The target is Replication protein A OB domain-containing protein, from Formicidae.

Target sequence: MDGHKNKMEQLDEMEILTPNEILLKKEMEQLDGMEILTSNEILDNIKVYDSTVEVVGFVDGIEASKYVGEKQQYKVFKFYINNGQGRRVQVIAWNDDIEPVEPHVKLNHIIHLDGVQARIPKVARFNNGNVPYELQIQTNSTYCNLGKYNSEQLIDVEPQLVEFCDVMNTST

Starting minibinder sequence: NGWAGLSPAEKRRVMLERKRRLPQLQMKLSLRYVFGTSSGATKEQNTRNFYKAKANFERTERQLAQ

In silico complex, binder last:
């Protein structure tokens, strides 16, 4: 008698799946090797003043928007994205660029930024990231909240929702 | 290097490859939450979002094949 009971024991460790769930599990397996967060190599090779920067990180800090300047005439919003490999990048939005981005920025959530500009921080001591540049939100930048970072460790802890950002909807 | 040295066809390909990345991320993370959440309503919404992202990904793939 060989050990064919081992197949049944292995099936006891698996969920019972509908045909649609089996299809979705196969899709998930095909995506398993894809990297989510932007690597150190990519972040370290970002060129200052490139305005087409695309990055993915999780938000590990948020500074509420505030007025700055001698007459309090400028509004600034800062947040920080972490790539999970030891890089932290300061992200800044000014004035009318704040309101569109602020709702998408949530602590411990993954955010996708595209069309942002790498800039030299005016004052190095105000850069709370660990790369020699900061990222500035532009008027035409896109930002998409992709849900909570590391929520896989806490399965069934709380509902998570990935934002849908329909990039196919933009015209020329 | 970079963008300024690319032909129009090369620029088109680079932009399409970048445009593909967001749908792939949305697909991956939506499925993670489909199988990781106990909420039926959130599970169904993330399933719908997966199929929306998949449609965008496949559209971009067809454009890249041109």
């Amino acid at each position: 008698m060989d050990g064919h009971k081992n197949k049944m024991e292995q099936l006891d460790e698996m969920e019972i799946l509908t045909p649609n769930e089996i299809l979705l599990k196969k899709e998930m397996e095909q995506l398993d090797g894809m990297e989510i967060l932007t690597s150190n190599e990519i972040l370290d090779n970002i060129k200052v003043y490139d305005s087409t920067v695309e990055v993915v990180g999780f938000v590990d800090g948020i500074e509420a928007s505030k007025y700055v300047g001698e007459k309090q005439q400028y509004k600034v919003f800062k947040f920080y994205i972490n790539n999970g490999q030891g890089r932290r990048v300061q992200v800044i939005a000014w004035n009318d660029d704040i309101e569109p981005v602020e709702p998408h920025v949530k602590l411990n959530h993954i955010i996708h930024l595209d069309g942002v500009q790498a800039r030299i921080p005016k004052v190095a001591r105000f850069n709370n990231g660990n790369v020699p540049y900061e990222l500035q939100i532009q008027t035409n930048s896109t930002y998409c909240n992709l849900g909570k970072y590391n929520s896989e460790q806490l399965i069934d802890v709380e509902p998570q929702l990935v934002e849908f950002c329909d990039v196919m909807n933009t015209s020329t | 290097n970079g963008w300024a040295g690319l032909s129009p066809a090369e620029k088109r390909r680079v932009m399409l490859e970048r445009k593909r990345r967001l749908p792939q991320l949305q697909m991956k993370l939506s499925l993670r939450y489909v199988f990781g959440t106990s909420s039926g309503a959130t599970k169904e919404q993330n399933t719908r979002n997966f199929y929306k992202a998949k449609a965008n990904f496949e559209r971009t793939e067809r454009q890249l094949a041109q």

All structures and changes in binding described here are computed predictions, and none has been checked by experiment.

Is the binder predicted to bind worse after the replacement T42E? No, it binds about the same in the model. Thr42, in the binder's second helix, rests against target Pro159, and glutamate keeps that contact without finding a partner for its charge. The starting design remains the incumbent, the best so far and the parent of the next variant.

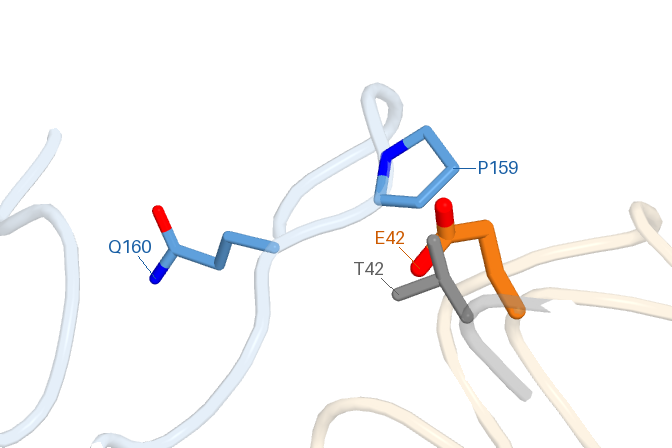
T42E beside target Pro159 and Gln160, with the old side chain in gray, the new one in orange and target residues in blue. Each close-up shows one of several predicted models, with close polar atoms joined by dashes; the text counts only contacts that most of the models share.

What effect does Q24R have on predicted binding? A neutral one: binding is essentially unaltered. Gln24, in the binder's first helix, lies against target Met34, and arginine does likewise. Both have methylene groups that can meet a methionine, which may be all this contact requires. The replacement is not kept.

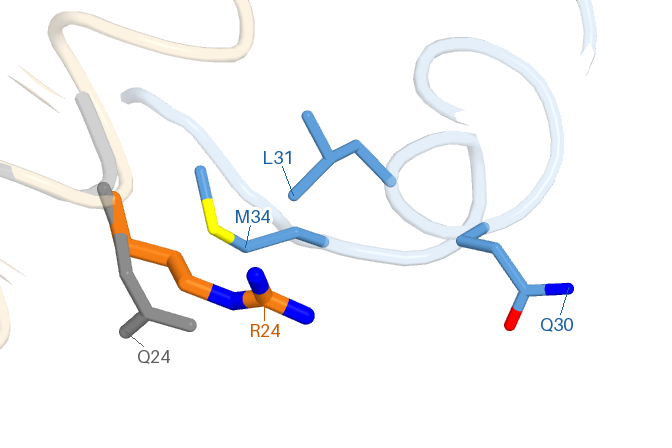
Q24R with target Gln30, Leu31 and Met34.

Does the N56Y variant lose predicted affinity? Yes, a great deal, and it is set aside. Asn56, in the binder's second helix, touches target Phe164. An aromatic ring might seem a natural partner for phenylalanine, but the variant cannot be placed reliably on the target. Tyrosine may be too bulky here, though without a dependable structure that is a guess.

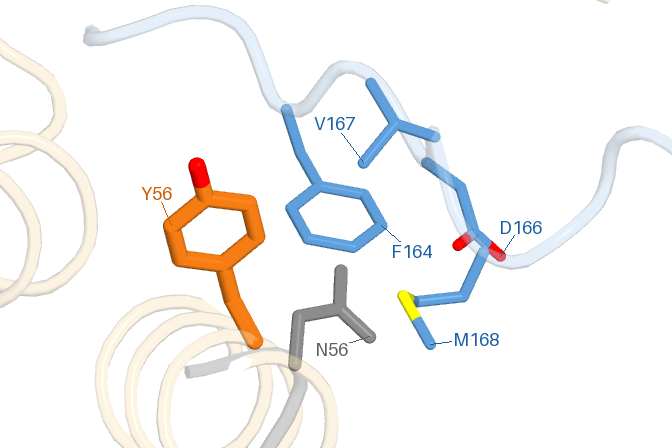
N56Y, laid onto the earlier design's pose, near target Phe164, Asp166, Val167 and Met168.

Is the binder worse than the incumbent after R18H? No, it is expected to bind about as well. Arg18, in the binder's first helix, touches target Thr52 and hydrogen-bonds to its backbone. Histidine gives up both interactions and leans on target Glu54, while binder Tyr33 and Asn49 pick up contacts elsewhere. The gains may offset the losses, and arginine stays.

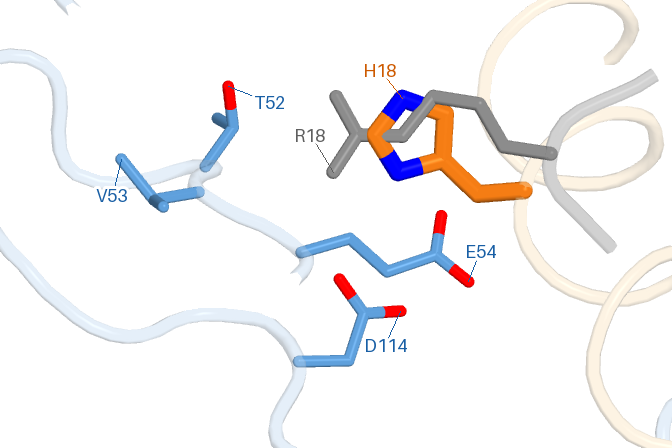
R18H among target Thr52, Val53, Glu54 and Asp114.

How does R59E affect binding to the target? Favourably: predicted binding improves. Arg59, in the binder's second helix, lies against target Met168, as does the glutamate. Binder Thr60 now reaches that methionine too, and binder Leu29 meets target Val162, although the salt bridge from binder Arg21 to target Glu54 is among the contacts lost. The glutamate forms no salt bridge itself, so the benefit may come from adjusted packing. This variant becomes the incumbent.

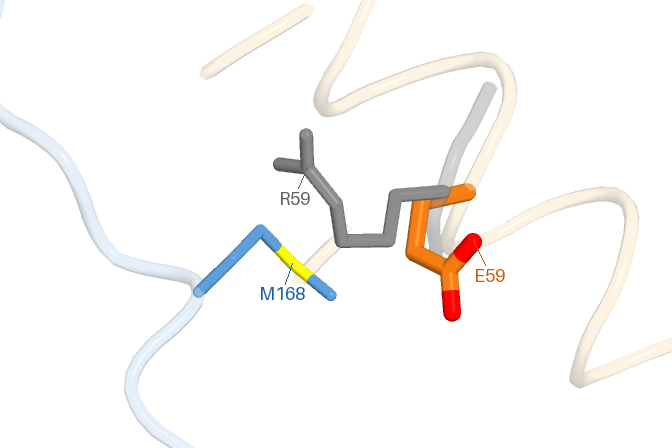
R59E next to target Met168.

Is Y33R predicted to cost this design affinity? No, computed affinity is preserved. Tyr33, in the binder's first helix, hydrogen-bonds to the backbone of target Lys148 and rests on target Gln160 and Val162. Arginine keeps that bond, adds one to the backbone of target Leu146 and moves its packing to target Leu154. With some hydrophobic contacts lost elsewhere, the trade appears even, and the incumbent stands.

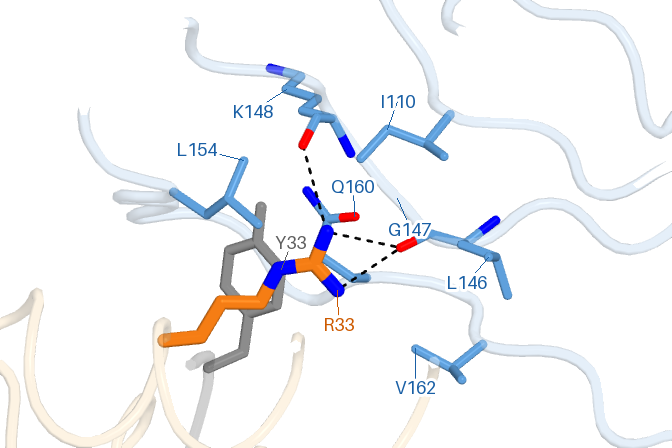
Y33R with target Leu146, Lys148, Leu154, Gln160 and Val162.

Does L25T make a worse binder than the incumbent? Yes, it is predicted to bind far worse. Leu25, in the binder's first helix, sits in a hydrophobic patch of target Met34, Ile36 and Leu146. Threonine reaches only the last of these, and the binder shifts on the target. A shorter side chain that branches next to the backbone probably cannot span the patch, so leucine is retained.

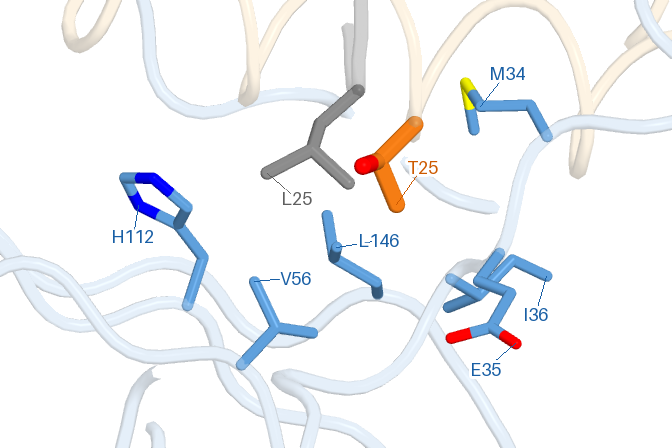
L25T amid target Met34, Ile36, Val56, His112 and Leu146.

What does K19E do to binding? Its predicted effect is neutral. Lys19, in the binder's first helix, only grazes target Val167, and glutamate makes no lasting contact. So marginal a position plausibly has little to lose from a charge reversal. The incumbent is unchanged.

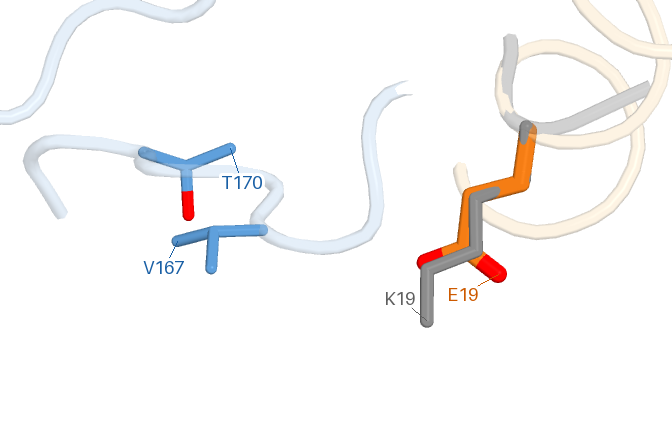
K19E near target Val167 and Thr170.

Does the P23F variant lose affinity in the model? No, it is predicted to gain affinity. Pro23, in the binder's first helix, touches target Val167, whereas phenylalanine has no steady partner. The new contacts lie earlier in the chain: binder Trp3 meets target Asn140, and binder Met15 meets target Thr142. Binder Arg18 swaps its salt bridge with target Asp114 for packing and loses its hydrogen bond to target Thr52.

Proline lacks the amide hydrogen that a regular helix needs, so removing it may let this stretch settle better against the target. P23F is carried forward with R59E.

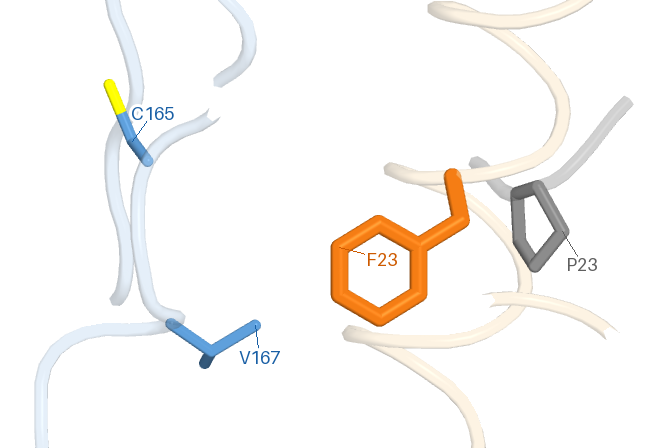
P23F beside target Cys165 and Val167.

Is the binder any worse after K52V? No, its predicted binding matches the incumbent's. Lys52, in the binder's second helix, lies along target Phe164, while the shorter valine merely brushes target Val162. Binder Gln45 gains a contact with target Pro159. The exchange seems to matter little, and it is not adopted.

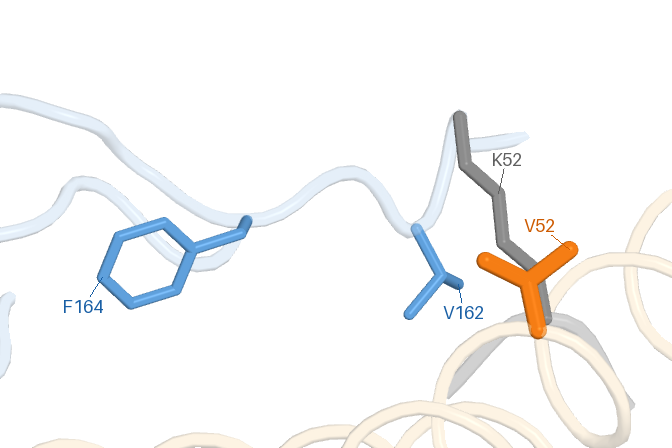
K52V with target Val162 and Phe164.

What is the effect of K52T, at the same position? Neutral: modelled binding is about the same. Threonine loses the contact with target Phe164 and makes no steady one in its place. With no visible compensation, this suggests that binder Lys52 contributes little despite touching the target. The incumbent keeps its lysine.

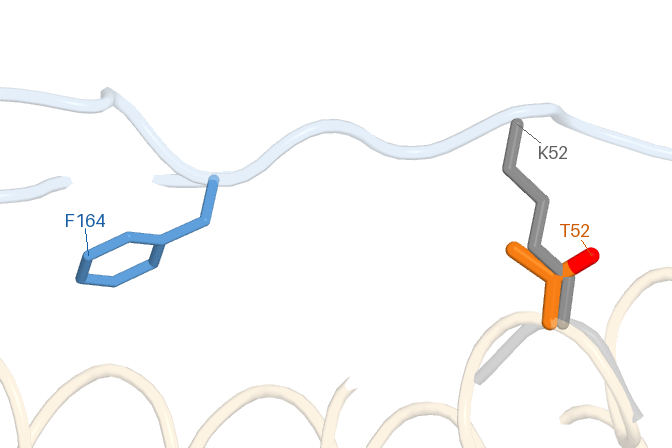
K52T next to target Phe164.

Does the Q26Y variant give up predicted affinity? Yes, the loss is large. Gln26, in the binder's first helix, fits against target Leu146 and Phe164. Tyrosine touches target Leu146, Leu161 and Val162 and hydrogen-bonds to the backbone of that Leu161. However, the binder shifts, and its Tyr33 loses the bond to target Lys148. The ring probably finds room only by displacing the binder, so its new contacts come at a price. Glutamine stays.

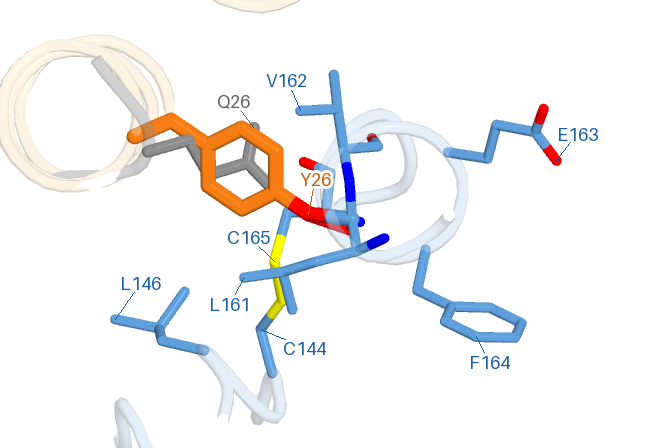
Q26Y among target Leu146, Leu161, Val162 and Phe164.

Does R18E leave the binder worse than the incumbent? Yes, it is expected to bind far worse, and the variant is dropped. In the incumbent, binder Arg18 rests on target Asp114 and Thr142 and hydrogen-bonds to the backbone of target Asn140. With glutamate, the binder docks differently, and the new side chain touches target Ile42. Histidine is tolerated in the starting design, so the likely problem is a negative charge near the target's acidic Asp114, more than the absence of arginine.

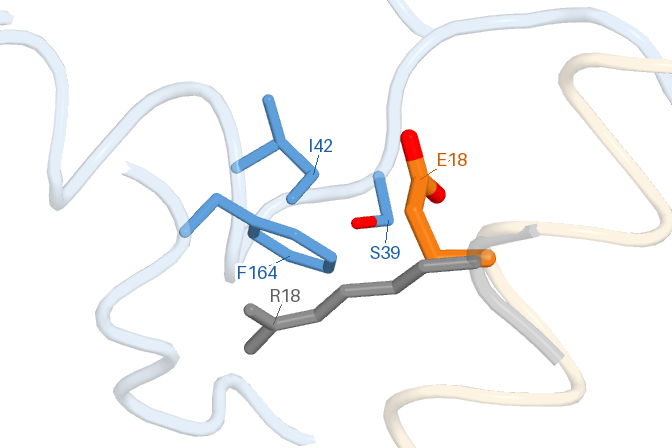
R18E, with the old binder laid onto the new pose, and target Ser39, Ile42 and Phe164.

How does L25I affect binding? Unfavourably: predicted binding suffers greatly. Binder Leu25 touches target Ile36, His112 and Leu146 in the incumbent, and isoleucine keeps only the first. Binder Trp3, Met15 and Arg18 also lose contacts with target Asn140 or Thr142. Isoleucine matches leucine in size and hydrophobicity but branches next to the backbone, as threonine does. The two variants together suggest that this site selects for shape, and leucine remains.

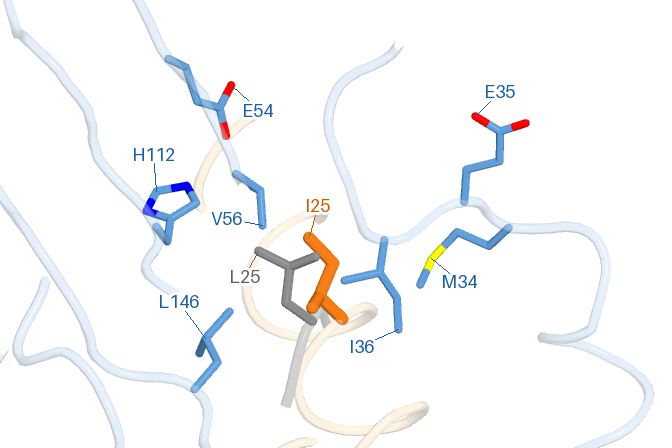
L25I surrounded by target Met34, Ile36, Val56, His112 and Leu146.

Does Y33R lose predicted affinity when made in the P23F/R59E incumbent? No, it gains affinity in the model. Binder Tyr33 here only hydrogen-bonds to the backbone of target Lys148, while arginine bonds to the backbones of both target Leu146 and Lys148. Its guanidinium group has several donors suited to exposed carbonyls.

The same replacement is neutral without P23F, where tyrosine also packs against target Gln160 and Val162. That packing is already absent here, so arginine may add its bond at less cost. Y33R joins the incumbent.

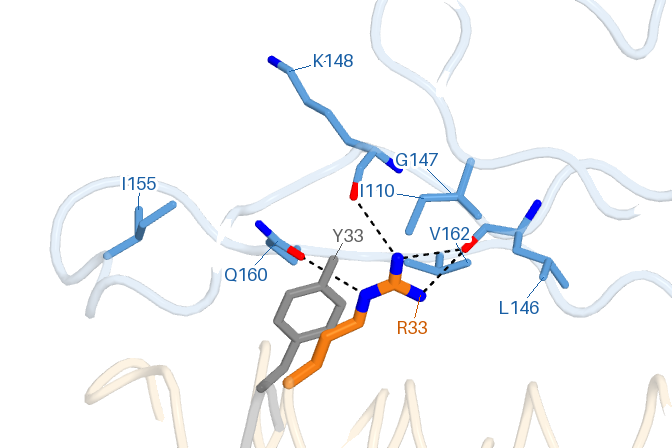
Y33R near target Leu146, Gly147, Lys148 and Ile155.

Is the binder worse after M15R than the incumbent is? Yes, it is predicted to bind worse. Met15, in the binder's first helix, lies on target Thr142, but arginine finds no stable partner. Binder Trp3 and Arg18 also leave target Asn140 for target Thr52. The uncharged, flexible methionine probably helps hold this end of the binder in place, and it is retained.

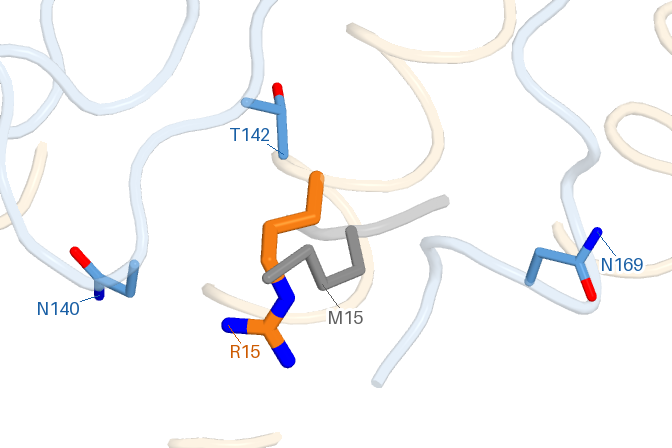
M15R with target Asn140, Thr142 and Asn169.

What effect does S38K have on binding? A neutral one, according to the prediction. Ser38 lies in the loop between the binder's helices, and in this design neither it nor lysine holds a contact with the target. Lysine could in principle pair with an acidic residue, but no such bridge appears. The replacement is left out.

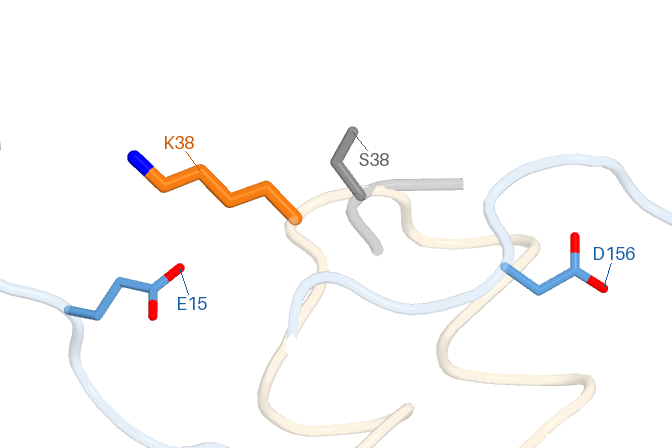
S38K with target Glu15 and Asp156.

The best design of the series is P23F/Y33R/R59E, which is predicted to bind far better than the starting design and has a confidently modelled interface.

Its sequence: NGWAGLSPAEKRRVMLERKRRLFQLQMKLSLRRVFGTSSGATKEQNTRNFYKAKANFEETERQLAQ

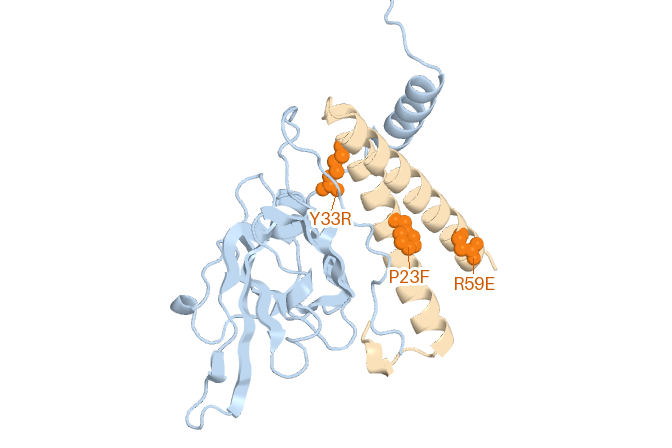
The whole final complex, with the target in pale blue, the binder in pale orange and the P23F/Y33R/R59E side chains as orange spheres.

The predictions favour a binder whose first helix carries most of the interface on hydrophobic side chains. Binder Leu22, Leu25 and Leu29 cover target Met34, Ile36, Ile110, His112, Cys144 and Leu146. Binder Leu31 and Phe35, joined by Phe50 and Tyr51 from the second helix, meet the target helix that bears Leu24 and Met28. Binder Lys28 hydrogen-bonds to the target backbone, and binder Arg21 and Lys54 form salt bridges with target Glu54 and Glu27, respectively. Of these binder positions only 25 is varied, and it favours leucine; the roles of the others rest on the modelled structure alone.

Elsewhere on the binder, the predictions favour methionine at 15, a non-acidic residue such as arginine at 18, and modest side chains at 26 and 56, where glutamine and asparagine serve. They prefer phenylalanine to proline at 23 and glutamate to arginine at 59, probably for indirect reasons, since neither holds a target contact in the final model. With Phe23 present, they favour arginine at 33 to bond with the target backbone. Binder positions 19, 24, 38, 42 and 52 are indifferent to the replacements tried. The choices to avoid are threonine or isoleucine at 25, tyrosine at 26 or 56, glutamate at 18 and arginine at 15.